# Substitutions in a minibinder against an adenine-specific DNA methyltransferase

The target is a site-specific DNA methyltransferase, an enzyme that methylates adenine in DNA.

Target sequence, possibly one domain of the protein: MYIKSPLNYTGGKYKILKPVLGAFPRQIGSFVDLFAGGFNVGINVEADRIFCNDQITYLIGMYDMFRKTDTEVLLTRIRSLIGSYQLTQQNKEGYYALRRHYNESRDLTELFVLTCYAFNHQIRFNNSHEFNSPFGKNRSSFNGTIEKNLTAFCRALKEKNISFYTTDFREMNLDFLGENDLIYCDPPYLISTGSYNDGNRGFKDWHEEEEEALLTLLDRLNDQGTRFALSNVLYHKGLSNDLLIDWSKKYHITCIDKSYANCNYHFKDRDAVTVEVLITNYVPEGMEE

Starting binder, 90 residues: SEYKKLKKKQEKANKKNKKFLKKFKKKLKKGKITAKSVEKFLKALNNYLDILDVYEMYLLDNGIKDDVDESVLNMFFDILDDPEVKSYIH

The site lies mostly on target loops, which carry F119, N120, R124, P134, R139, T193 and Y196. A helical stretch adds K92, E93, Y96, R99 and R100, and strands supply H236 and L239. The binder meets this surface with its second, third and fourth helices and its last residue.

All structures and outcomes here come from computational prediction, and none from an assay.

## Candidate 1

Does the binder substitution N74I weaken binding?

Result: No, it is predicted to strengthen it. On helix 3, N74 only grazes the target's R139, whereas isoleucine packs against both F119 and R139. Nearby contacts shift too: binder L73 gains target P134, while binder E70 loses its salt bridge to K137. A plausible reading is that position 74 benefits from a side chain that engages the target more fully. N74I is carried forward.

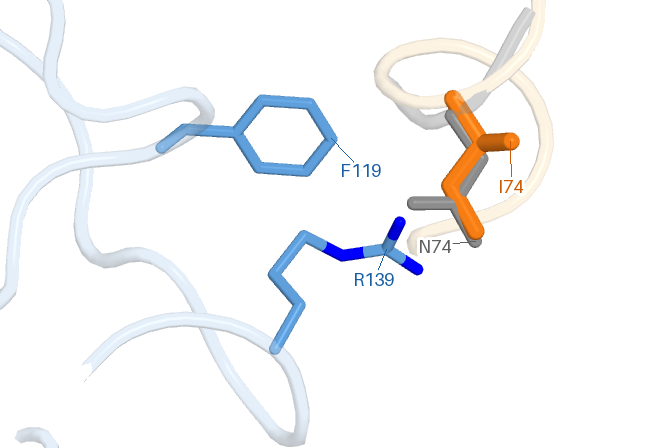
Close-up of N74I, with the old side chain in gray, the new one in orange and target residues F119 and R139 in blue. Throughout, dashed lines are the polar contacts of just the one model drawn; only those that persist from model to model count as bonds in the text.

## Candidate 2

Is the L60F, D61K variant an improvement or a regression over the best design so far?

Result: A regression in predicted binding. On helix 2, phenylalanine extends position 60's contact from target Y96 to E93 and A97. Lysine at 61 gives up the salt bridge to target R100 and finds no steady partner. A positive charge near that arginine may be unfavorable, or the ring may fit poorly; the pair does not separate these effects.

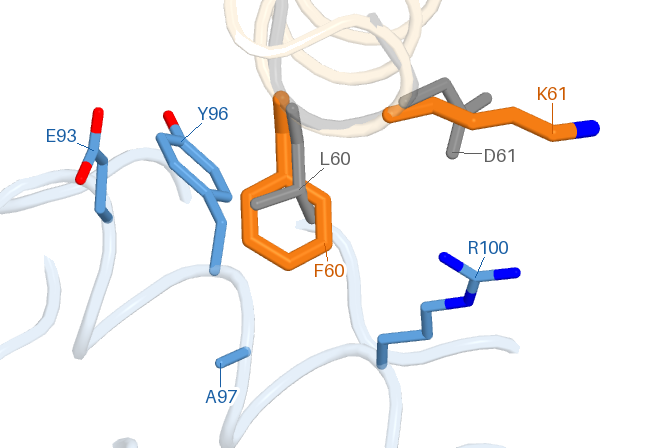
L60F and D61K beside target residues E93, Y96, A97 and R100.

## Candidate 3

Would the K40E variant be preferred over the best design so far for engaging the target?

Result: No; neither is predicted to bind better. This helix 2 position makes no lasting target contact as lysine or glutamate, which probably explains why reversing its charge matters little. K40 stays.

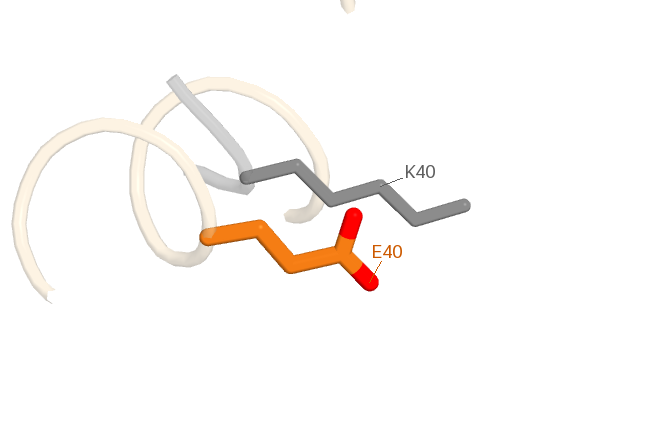
K40E, with no target residue near enough to be drawn.

## Candidate 4

How would you characterize the impact of L45F and D81S on the bound state?

Result: The modelled bound state is about as stable as before. L45, on helix 2, only brushes target R124, and phenylalanine holds no steady contact. On helix 3, serine reduces D81's hydrogen bond with target N120 to a light touch. Neither lost contact appears essential here, and the pair is not kept.

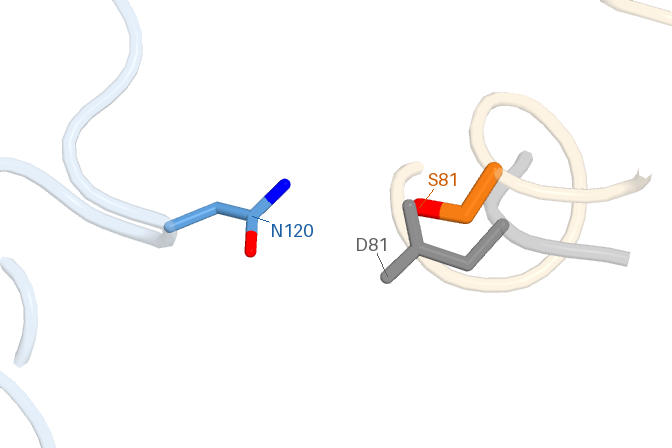
D81S beside target residue N120.

## Candidate 5

What happens to binding when the binder carries L42K and L73Y?

Result: Binding is predicted to deteriorate sharply. Position 42, on helix 2, just skims target T193 with either side chain. On helix 3, tyrosine keeps L73's contact with target F119 but exchanges packing against P134 for hydrogen bonds to the backbone of F135 and K137. Those bonds may not repay the lost hydrophobic fit, or lysine may be costly at the interface. Either substitution could be responsible.

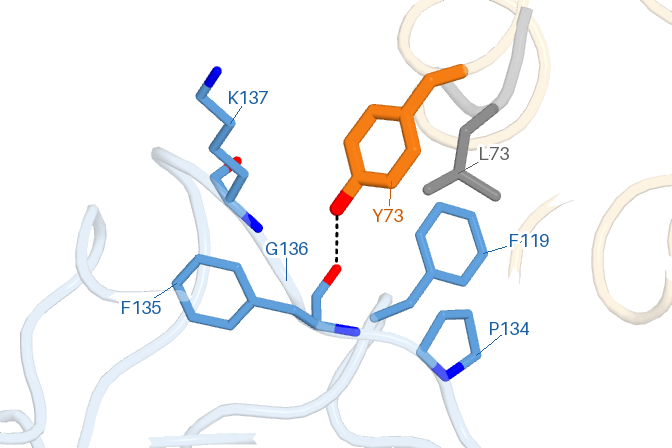
L73Y with target residues F119, P134, F135, G136 and K137.

## Candidate 6

Do L45F and L60R together weaken binding?

Result: Yes, they are predicted to. Position 45 stays in marginal contact with target R124. Arginine at 60 keeps target Y96 and adds packing and a salt bridge with E93, so these contacts do not explain the decline. Since L45F is tolerated in candidate 4, L60R is the likelier cause, though it is not tested alone.

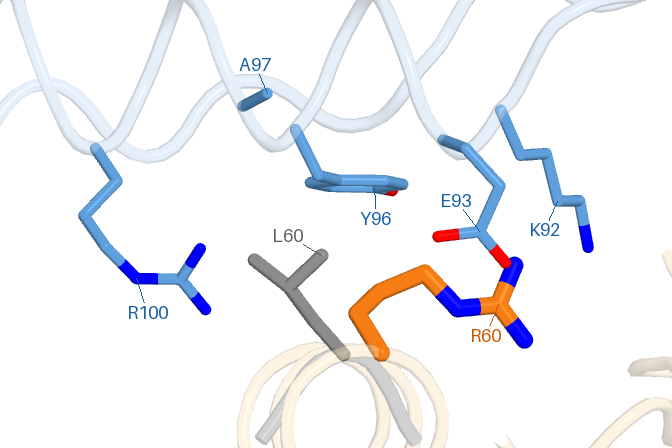
L60R with target residues K92, E93, Y96, A97 and R100.

## Candidate 7

In terms of binding, is the N46L, M57Q variant an improvement or a regression?

Result: A large predicted regression from the best design so far. Both helix 2 positions lose a contact. N46 hydrogen-bonds to target R124, which a leucine side chain cannot do. M57 lies against target Y96, whereas the more polar glutamine only grazes R99. Both losses plausibly matter, but their shares are unknown.

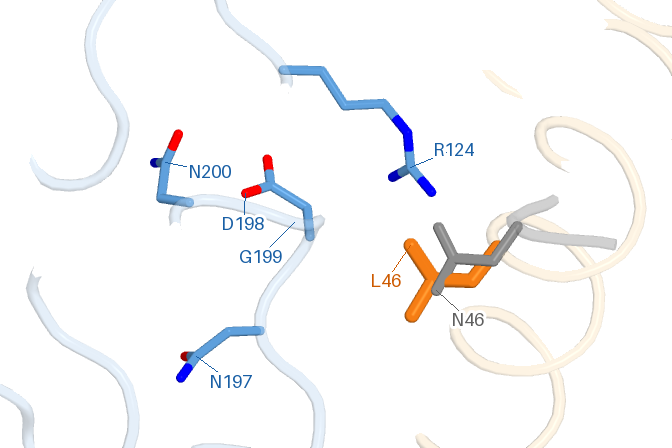
N46L with target R124 and the stretch from N197 to N200.

## Candidate 8

Would the L45Q variant be preferred over the best design so far?

Result: No; their computed binding is about equal. Leucine brushes target R124, and glutamine makes similarly faint contact with R124 and Y196. Position 45 seems to contribute little in this design, consistent with candidate 4. L45 stays.

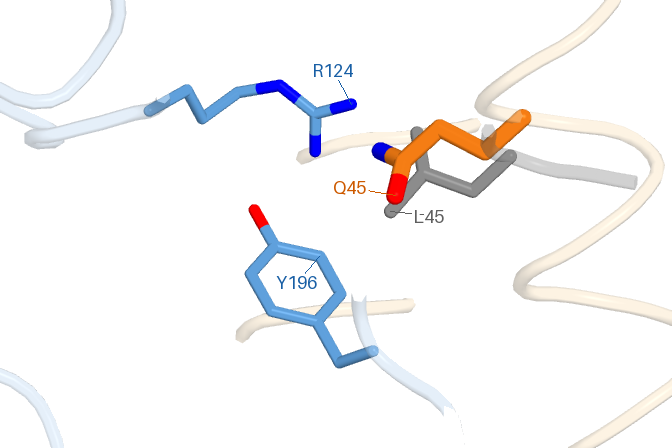
L45Q beside target residues R124 and Y196.

## Candidate 9

How do A35L and L42F affect the bound state?

Result: The bound state is predicted to be stabilized. On helix 2, the small A35 scarcely reaches target T193, while leucine nestles against I191, S192, T193 and L239. Phenylalanine at 42 turns a light touch on T193 into packing against T193 and S195. Binder N46 and H90 also gain backbone hydrogen bonds with target R124 and T193, respectively. Fuller packing around the T193 loop probably helps, although neither substitution can take the credit alone. Both are carried forward.

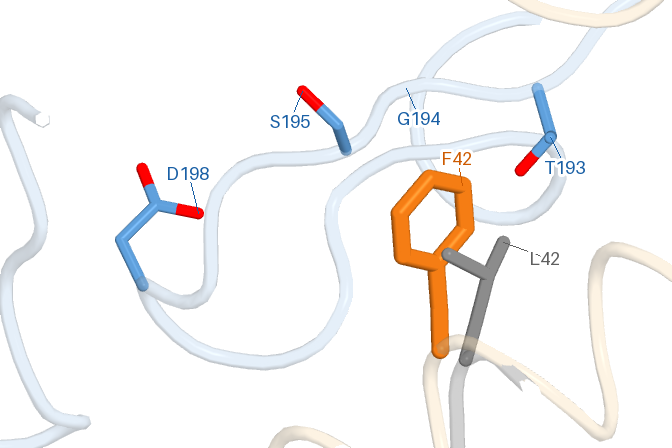
L42F with target residues T193, G194, S195 and D198.

## Candidate 10

What happens to binding when the binder carries K65Q and S87N?

Result: Binding is expected to deteriorate. K65, in a binder loop, forms a salt bridge with target E93 that neutral glutamine loses. On helix 4, S87 hydrogen-bonds to target H236, while asparagine simply rests against it. The salt bridge from binder D50 to target R124 also disappears, as do both backbone hydrogen bonds gained in candidate 9. The combined loss of polar contacts may account for the decline.

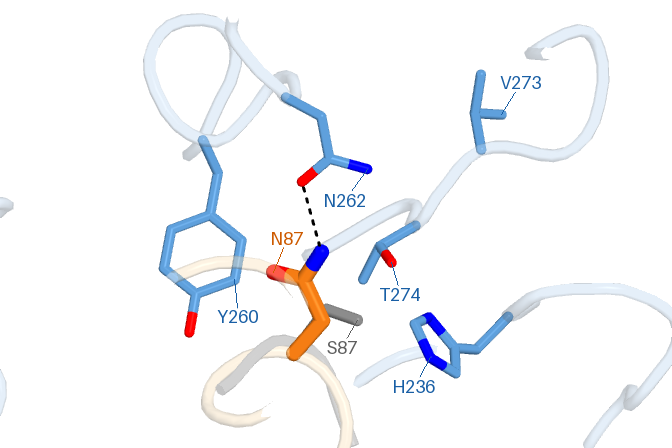
S87N with target residues H236, Y260, N262, V273 and T274.

## Candidate 11

Do F42L and D81N together weaken binding?

Result: No, they strengthen predicted binding. Position 42 returns to leucine and now sits against target Y196 instead of T193 and S195. D81 has no steady contact in the best design so far, whereas asparagine hydrogen-bonds to target N120. Leucine suits an aromatic neighbor, and an amide can both donate and accept hydrogen bonds, so either change could help. Both are carried forward.

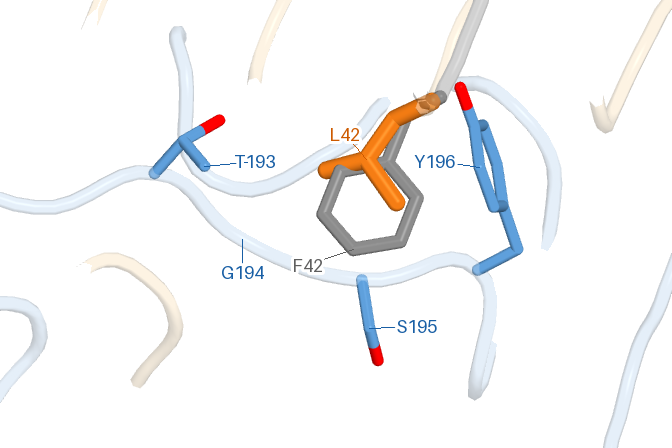
F42L with target residues T193, G194, S195 and Y196.

## Candidate 12

Is the L49Y variant an improvement or a regression over the best design so far?

Result: A regression in modelled binding. On helix 2, tyrosine retains leucine's contacts with target R124 and P134 and adds a hydrogen bond to Q122. However, binder L42 loses target Y196, and binder I74 loses target F119. The larger ring seems to disturb packing elsewhere, at a cost that one hydrogen bond does not cover.

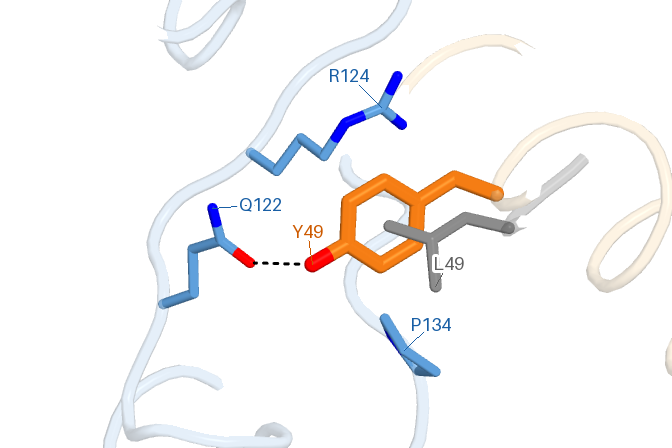
L49Y with target residues Q122, R124 and P134.

## Candidate 13

Would the E39K variant be preferred for engaging the target?

Result: No; it is predicted to bind about as well as the best design so far. At this helix 2 position, glutamate and lysine both lean on target T193. That partner is uncharged, so the contact probably depends little on the sign of the charge. E39 stays.

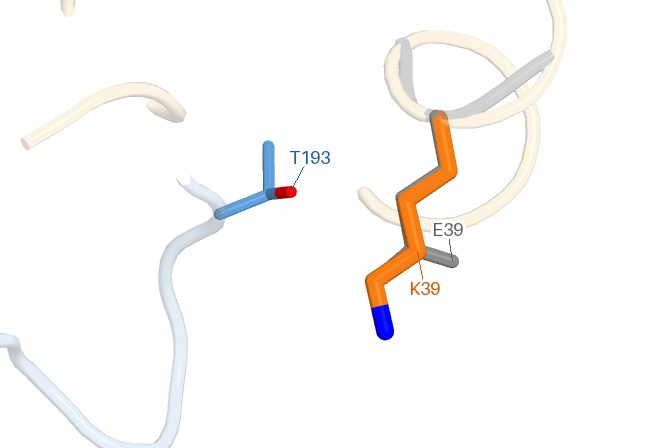
E39K beside target residue T193.

## Candidate 14

What is the impact of D61E and I74D on the bound state?

Result: Its computed stability is essentially unaltered. Glutamate at 61 keeps the negative charge but loses the salt bridge to target R100. Aspartate at 74 trades packing against target F119 for a salt bridge with R139, and binder F77 gains R139 while losing Q122. Position 74 may therefore work through either packing or charge pairing, although the two substitutions could be offsetting each other. Neither is kept.

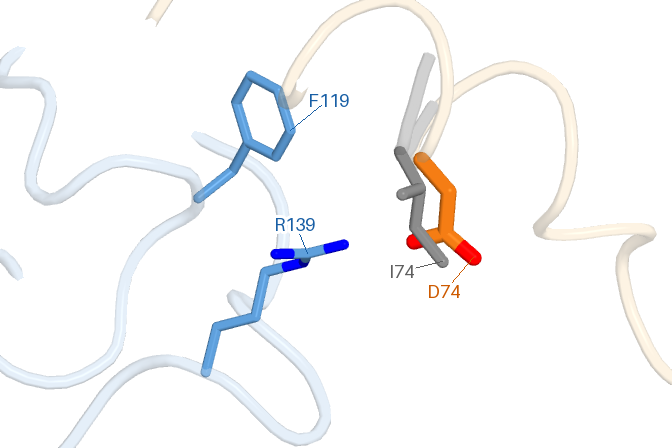
I74D with target residues F119 and R139.

## Candidate 15

What happens to binding when the binder carries D50N?

Result: Predicted binding stays about level. On helix 2, D50's salt bridge with target R124 becomes a hydrogen bond from the similarly sized asparagine. A neutral polar partner appears sufficient here. D50 stays.

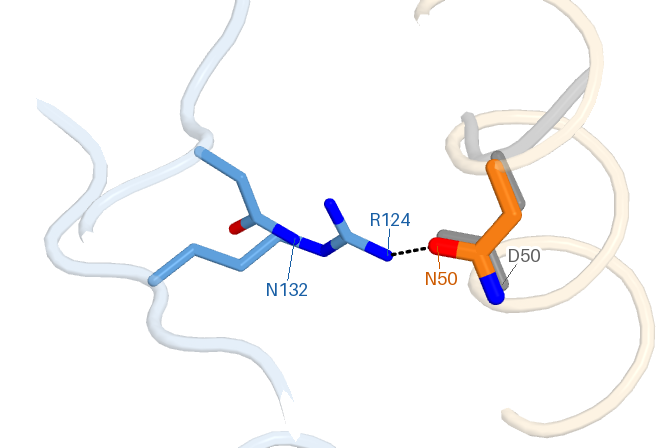
D50N with target residues R124 and N132.

## What does this target want from a binder?

The best design overall is candidate 11. It differs from the start by A35L, N74I and D81N and is predicted to bind far better, with a confidently modelled interface.

Final sequence: SEYKKLKKKQEKANKKNKKFLKKFKKKLKKGKITLKSVEKFLKALNNYLDILDVYEMYLLDNGIKDDVDESVLIMFFDILNDPEVKSYIH

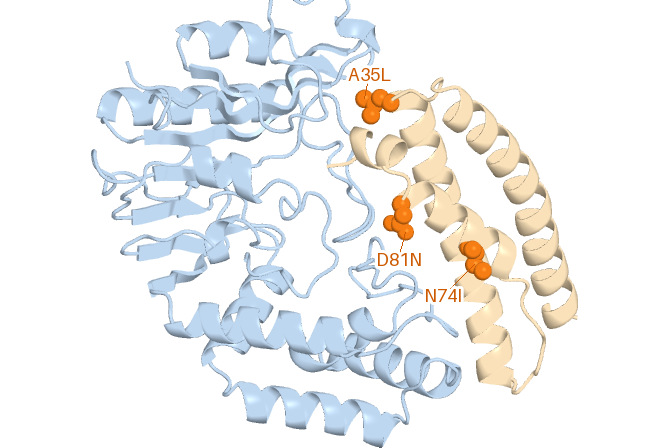
The whole final complex, with the target in pale blue, the binder in pale orange and the side chains that differ from the start as orange spheres.

The predictions favor medium-sized hydrophobic side chains along binder helix 2: L35 against target T193 and L239, L42 against Y196, L49 against R124 and P134, and M57 and L60 against Y96. On helix 3, binder L73, I74 and F77 gather around target F119, though an aspartate at 74 that reaches R139 may also serve.

Around this packing, the favored design places polar partners: binder N46 and D50 for target R124, N81 for N120, S87 for H236 and H90 for D186. The binder's acidic D53, E56, D61 and E84 pair with target R99, K92, R100 and K237, respectively. Binder positions 39, 40 and 45 tolerate changes in charge or polarity, and 50 accepts asparagine.

The predictions disfavor tyrosine at 49. With less certainty, because the substitutions come in pairs, they also disfavor larger residues at 60 and 73, lysine at 42 or 61, and giving up the contacts of N46, M57, K65 or S87. An added hydrogen bond or salt bridge does not by itself ensure better predicted binding, particularly when existing packing is lost.